# Designing a minibinder against ThiS

The target was the thiamine biosynthesis protein ThiS from Polyangiaceae.

Target sequence: MVVIELYGVARLRAGHDHVEVEASSLGEAIQALGARCPALSPHVVEGPRLSPSYLVAVNGRHLTADPDTPLAEGDVVVLLSADAGG

Starting minibinder: PNFVEEALRALKAARARLERRESEGSVKVARNLSVVRLIIKNIEEGKLSEKKIFMALQGFYVMFYDDMRDVDEEAREILRKIREAKALGLQ

Folding the sequences together gives this model.
């Protein structure tokens, strides 16, 4: 399981602080997030892709938006919003 | 003032404040601290374009605001520094 932590607009639209999904890549995690939280489409996520306004911080390893970024069991993906205040 | 320099200054102030809260026994700052440390490391290693630095700074601002806005005057000053650095990145 991978934990996706949500802040700002993403948190408000999803209605959740975090979501747990099974994924081995960022793209899989983003697609699963959109399936669990349809209200995040298309503003935050669209299929396996983040909106251009977002990056993720993966558990102290990467700042990325690349859907091919590998994820491991127990990783935490923090969704960082460039649009959520300015 | 240079955007990258001011972004680093603001992020380092946030890191220092979070580290003091951690040393005071707060477990609530762990995620903020992990993220700010990662952003600073990536900036200092030259791994981020100015666009990506702006995106990271904005995203961190949202996290820090959510957890720290009511903590004390130092936290509010750090929020102001982040906003000022962000404004430079929009120019």
């Amino acid at each position: 399981m991978v934990v996706i932590e949500l802040y700002g607009v993403a948190r408000l639209r999803a209605g959740h602080d975090h979501v747990e999904v099974e994924a081995s890549s960022l793209g899989e995690a983003i697609q699963a997030l959109g399936a669990r939280c349809p209200a995040l489409s298309p503003h935050v996520v669209e299929g396996p892709r983040l909106s251009p306004s977002y990056l993720v911080a993966v558990n102290g390893r990467h700042l990325t938006a690349d859907p091919d970024t590998p994820l491991a069991e127990g990783d935490v993906v923090v969704l960082l919003s460039a649009d959520a205040g300015g | 003032p240079n955007f990258v320099e001011e972004a680093l200054r603001a992020l380092k102030a946030a890191r220092a404040r979070l580290e003091r809260r951690e040393s005071e026994g707060s477990v609530k700052v762990a995620r903020n601290l992990s993220v700010v440390r990662l952003i600073i490391k990536n900036i200092e290693e030259g791994k981020l374009s100015e666009k990506k630095i702006f995106m990271a700074l904005q995203g961190f601002y949202v996290m820090f605001y959510d957890d720290m806005r009511d903590v004390d005057e130092e936290a509010r000053e750090i929020l102001r520094k982040i906003r000022e650095a962000k404004a430079l990145g929009l120019q």

All structures and effects described here were computed, and none was measured in an experiment.

## Helix 3 and its neighbors

The first trial changed the binder's E to D at position 50 and F to W at position 54, which was predicted to be harmless. Neither helix 3 position had a steady hold on the target, and even the larger tryptophan only grazed target A82. The starting design remained the running best.

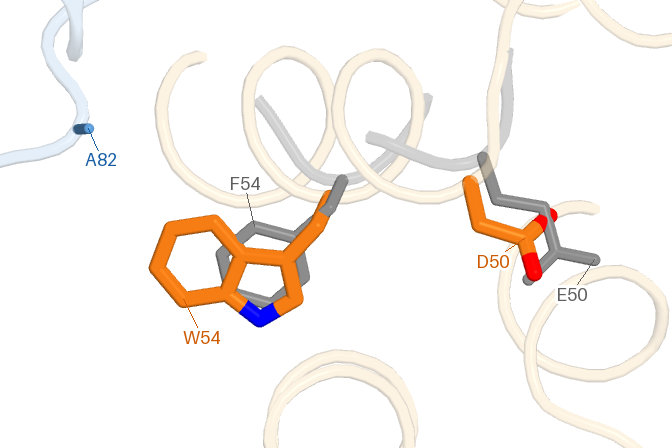
F to W at 54 and E to D at 50 near target A82, with old side chains gray, new ones orange and target residues blue. The close-ups each come from a single predicted structure, whose polar contacts are dashed; the discussion ignores those that don't recur across predictions.

Changing I to V at position 39 and G to D at position 59 made a far poorer predicted binder, with no reliable placement on the target. Binder I39 had only brushed target L63, whereas G59 formed a backbone hydrogen bond with target S81. Such a close approach may leave no room for aspartate, though neither mutation was tested alone.

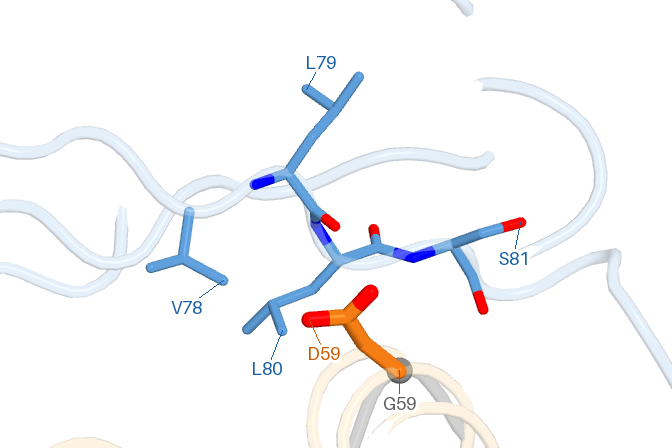
G to D at 59, overlaid on the earlier pose beside target V78, L79, L80 and S81.

With S to G at position 23 and K to F at position 52, predicted affinity rose. Position 23 had no steady contact either way. Lysine 52 had scarcely reached target L55, but phenylalanine packed against both L55 and L63, a plausible gain for a greasy surface. Binder D67 also picked up a hydrogen bond to target Y7. Both mutations entered the running best.

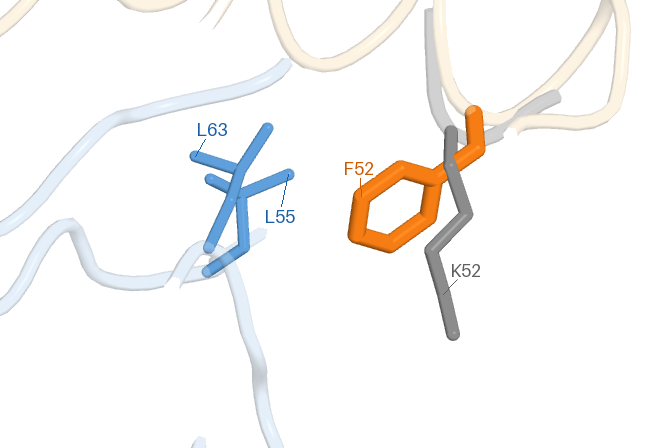
K to F at 52, with target L55 and L63.

## Helix 2 and the target's strands

R to V at position 31, paired with I to V at position 39, was predicted to bind far more weakly, and no dependable pose emerged. Binder R31 had formed a salt bridge with target E5 and lain against V76 and V78. Valine lacks that charge and reach, although shortening I39, now packed on target L63, may also have mattered.

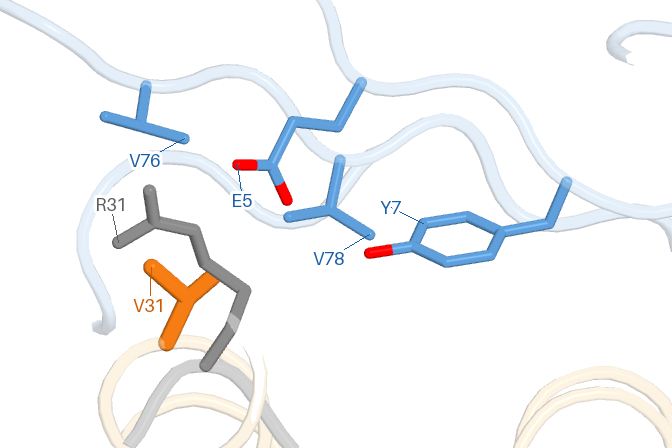
R to V at 31, overlaid on the earlier pose near target E5, Y7, V76 and V78.

On its own, V to Q at position 35 was expected to reduce affinity sharply, leaving the complex without a credible pose. The valine had nestled among target A57, V78 and L80. This hydrophobic patch probably had neither space nor hydrogen-bonding partners for a longer, polar side chain.

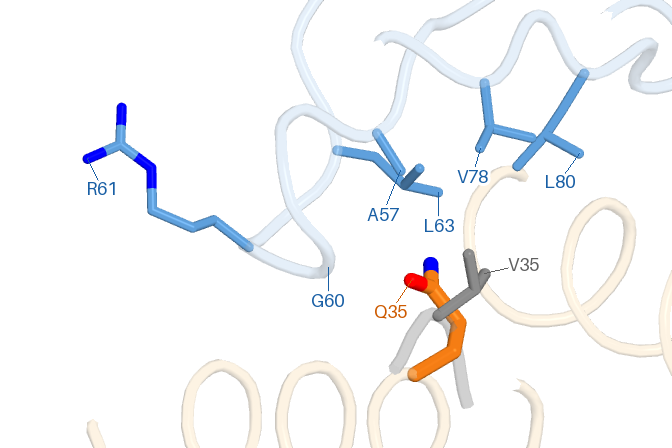
V to Q at 35, with target A57, L63, V78 and L80.

K to T at position 86, in helix 4, left predicted affinity about the same. The lysine's hydrogen bond to the backbone of target A84 disappeared, as did binder D67's contacts with target Y7, so these seemed dispensable here. The mutation was not kept.

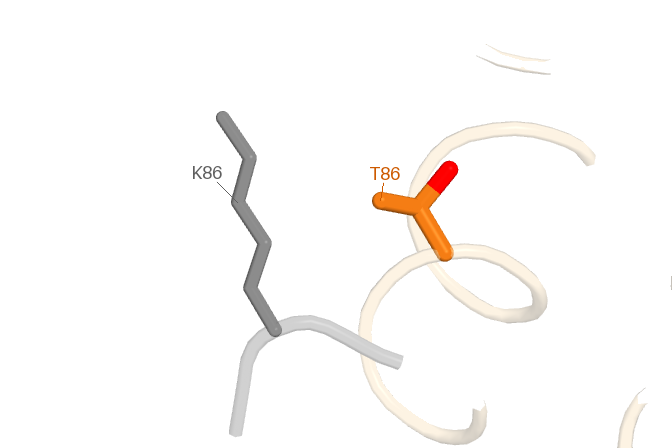
K to T at 86, with the old binder overlaid on the new pose and no target residue close enough to draw.

V to L at position 35 and M to V at position 63 together gave a poorer predicted binder. Leucine 35 kept target L80 but lost A57 and V78, while valine 63 kept target Y7 but lost V78. Both replacements were hydrophobic, which suggested that shape mattered as well.

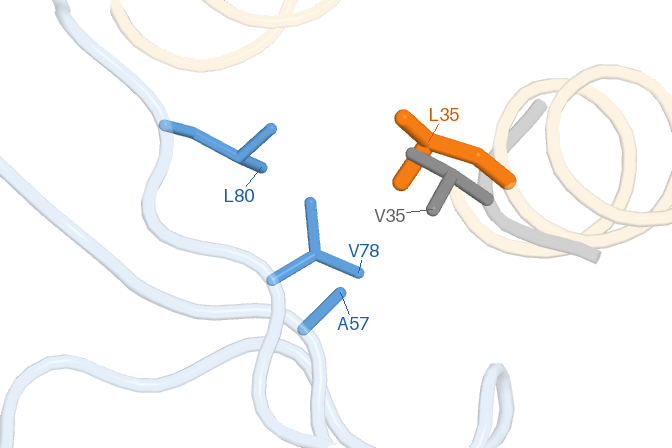
V to L at 35, with target A57, V78 and L80.

N to K at position 42 was predicted to be helpful. Asparagine had only skimmed target L63, and lysine packed against it. No salt bridge appeared, so the benefit probably came from lysine's long hydrocarbon stem. This became the running best.

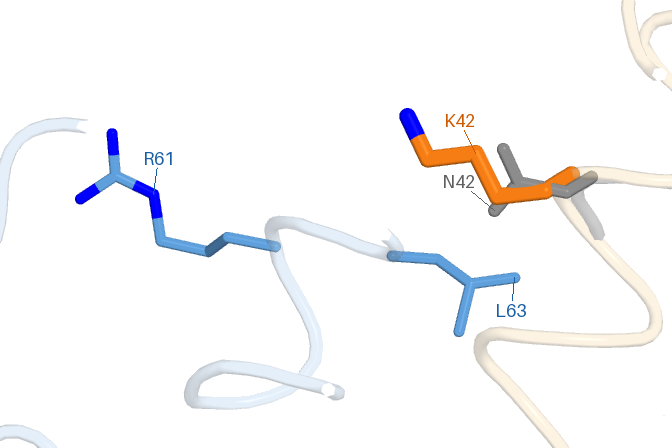
N to K at 42, with target R61 and L63.

Predicted affinity fell steeply with R to L at position 31 and V to P at position 62, and no pose could be trusted. Leucine, like valine before it, could not pair with target E5. Binder V62 had touched target Y7 and A84, and proline may have distorted helix 3, so either mutation could have been responsible.

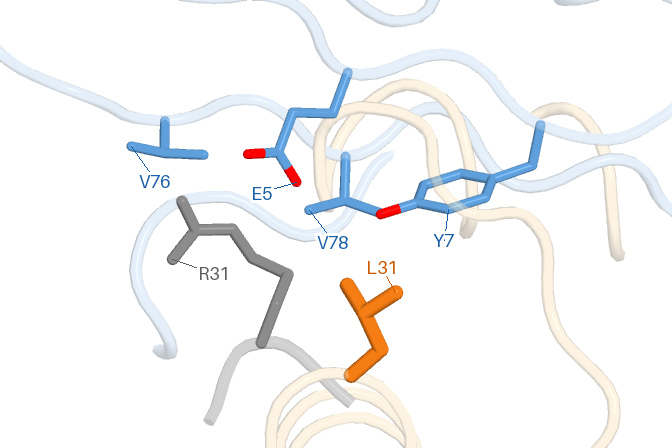
R to L at 31, overlaid on the earlier pose near target E5, Y7, V76 and V78.

## Around target Y7 and A82

D to M at position 67 was predicted to be harmful. The aspartate had hydrogen-bonded to target Y7 and formed a salt bridge with R11, while methionine made no lasting contact. Binder D66 took up a bridge to R11, apparently without making good the loss, which also included binder V62's packing on Y7.

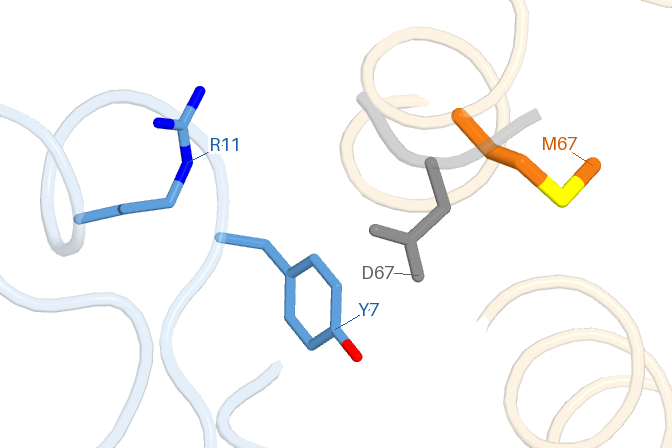
D to M at 67, with target Y7 and R11.

Combining M to L at position 63 with K to H at position 86 produced a much poorer predicted binder. Leucine held on to target Y7 but missed V78, and histidine lost the lysine's backbone hydrogen bonds to target A84 and G86. Since threonine had been tolerated at 86, losing methionine's reach was the likelier cause, though unproven.

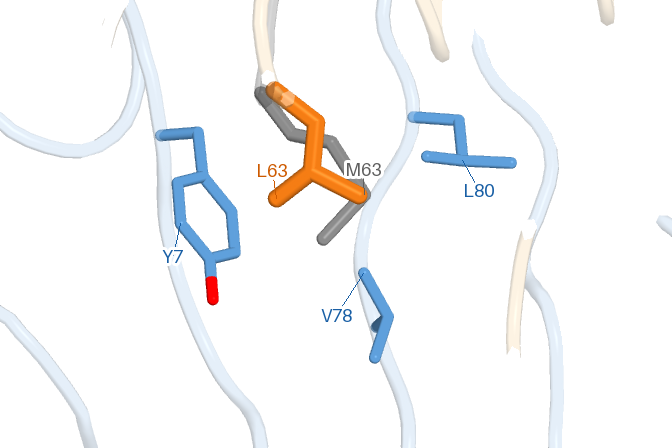
M to L at 63, with target Y7, V78 and L80.

L to F at position 38 and Q to L at position 58 were expected to reduce affinity greatly, and the binder found no convincing pose. Its L38 had fitted against target A57, G60, R61 and L63, where a ring might be too bulky. Its Q58 had hydrogen-bonded to the backbone of target A82, which a leucine side chain cannot do.

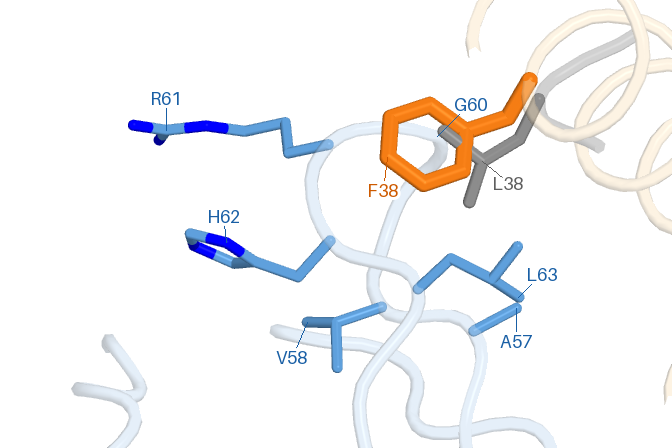
L to F at 38, overlaid on the earlier pose near target A57, G60, R61 and L63.

L to M at position 38 with Q to I at position 58 was also predicted to bind far more weakly, again without a reliable pose. Flexible methionine may have matched the hollow by target A57 less well than leucine, but isoleucine likewise removed the polar group facing target A82. The two effects could not be separated.

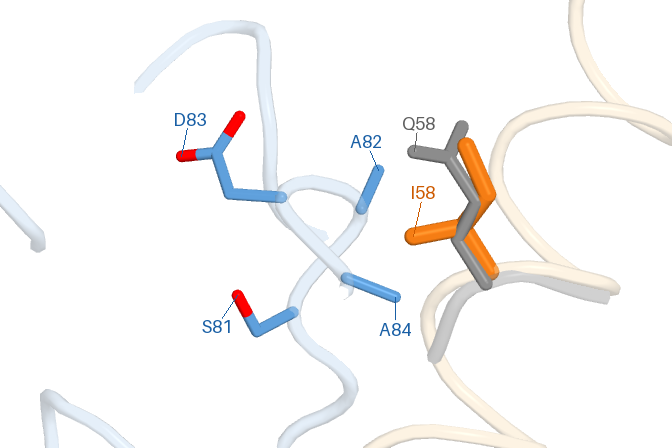
Q to I at 58, overlaid on the earlier pose beside target S81, A82, D83 and A84.

## Around target G60, L63 and G86

K to R at position 41 and D to G at position 70 made a better predicted binder. Lysine 41 had lacked a steady partner, whereas arginine hydrogen-bonded to the backbone of target G60, perhaps thanks to its broader, farther-reaching tip. Loop position 70 made no steady contact before or after. Elsewhere, binder D66 engaged target Y7 and R11, while the G59 bond to target S81 and the Q58 bond to target A82 dropped out. Both mutations joined the running best.

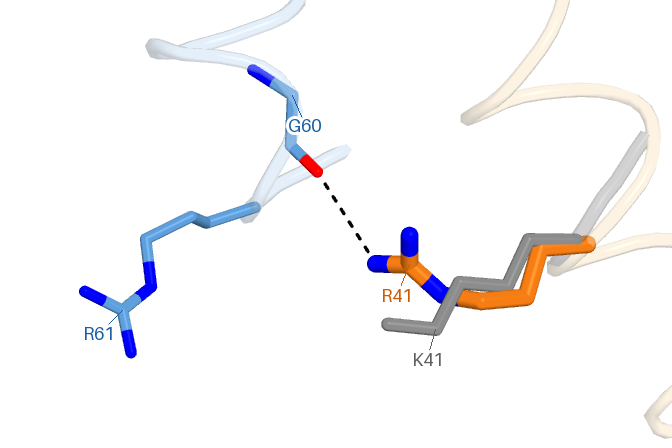
K to R at 41, with target G60 and R61.

After F to S at position 52 and Y to E at position 61, predicted affinity fell a long way. Small, polar serine gave up target L63 and hardly reached L55. Glutamate lost the tyrosine's packing and backbone hydrogen bond at target G86. Losing either ring could have been costly.

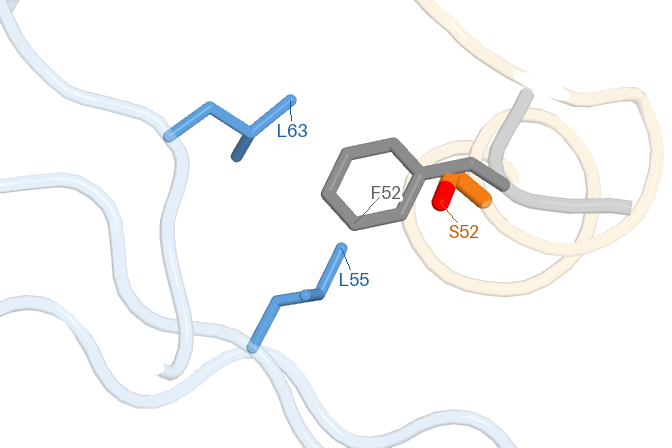
F to S at 52, with target L55 and L63.

Y to I at position 61 plus M to V at position 63 was predicted to be very harmful. Isoleucine did not engage target G86, and valine again touched target Y7 without V78. These short, branched side chains probably lacked the necessary reach.

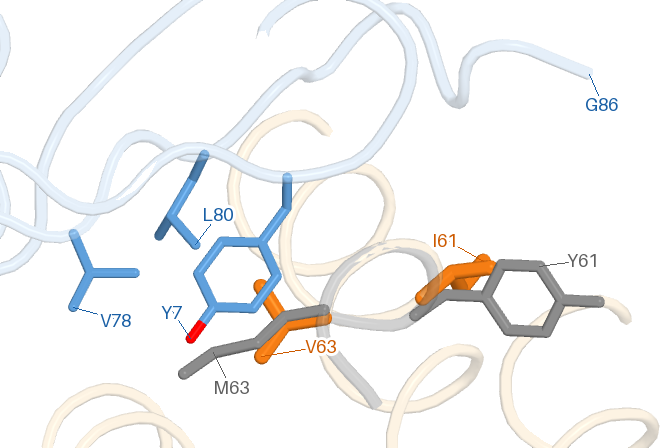
M to V at 63 and Y to I at 61, with target Y7, V78, L80 and G86.

F to L at position 52 and Y to H at position 65 were predicted to weaken binding. Position 65 had no steady contact in either form. Leucine retained target L55 but not L63, and binder K42 also slipped off L63. As with serine, a smaller side chain seemed unable to span both target leucines.

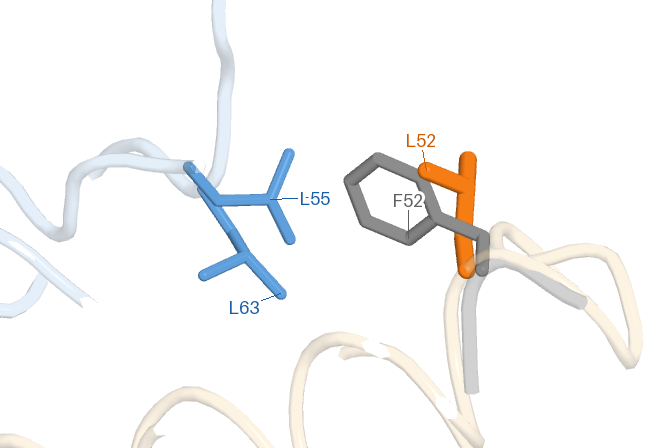
F to L at 52, with target L55 and L63.

L to F at position 38 with M to Q at position 63 yielded a far poorer predicted binder that had no trustworthy pose. Phenylalanine may have crowded the site by target A57 and G60, while glutamine put a polar group where methionine had packed on target Y7 and V78.

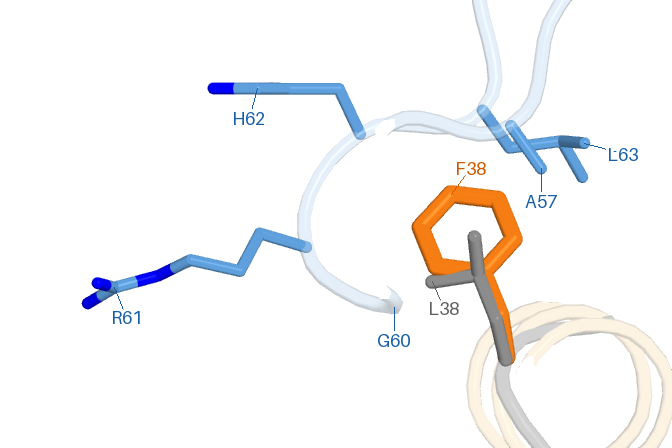
L to F at 38, overlaid on the earlier pose near target A57, G60, R61, H62 and L63.

## What ThiS wants from a binder

The best design came from trial 14 and was a far better predicted binder than the start, with a confidently modelled interface. It carried S to G at 23, K to R at 41, N to K at 42, K to F at 52 and D to G at 70.

Final minibinder: PNFVEEALRALKAARARLERREGEGSVKVARNLSVVRLIIRKIEEGKLSEKFIFMALQGFYVMFYDDMRGVDEEAREILRKIREAKALGLQ

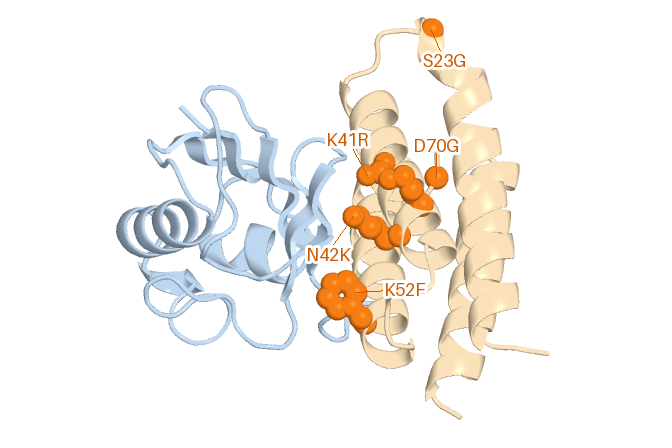
The final complex, with the target pale blue, the binder pale orange and side chains that differ from the start as orange spheres.

The predictions favor a closely fitted hydrophobic center: compact binder V35 against target A57, V78 and L80, L38 against A57 and L63, and long M63 spanning Y7 and V78. They also favor covering target L55 and L63 with an aromatic ring at binder position 52, supported by the stem of K42.

Around that center, they favor binder R31 opposite target E5, aspartates at 66 and 67 near target Y7 and R11, and hydrogen bonds to exposed target backbone from binder R41, Q58 and Y61.

They argue against polar or reshaped side chains in the center, smaller ones at 52, aspartate at 59, proline within helix 3, and hydrophobic replacements at 31, 58 or 67. Most of this rests on paired mutations, so the firmest single-position preferences are V35, K42 and D67.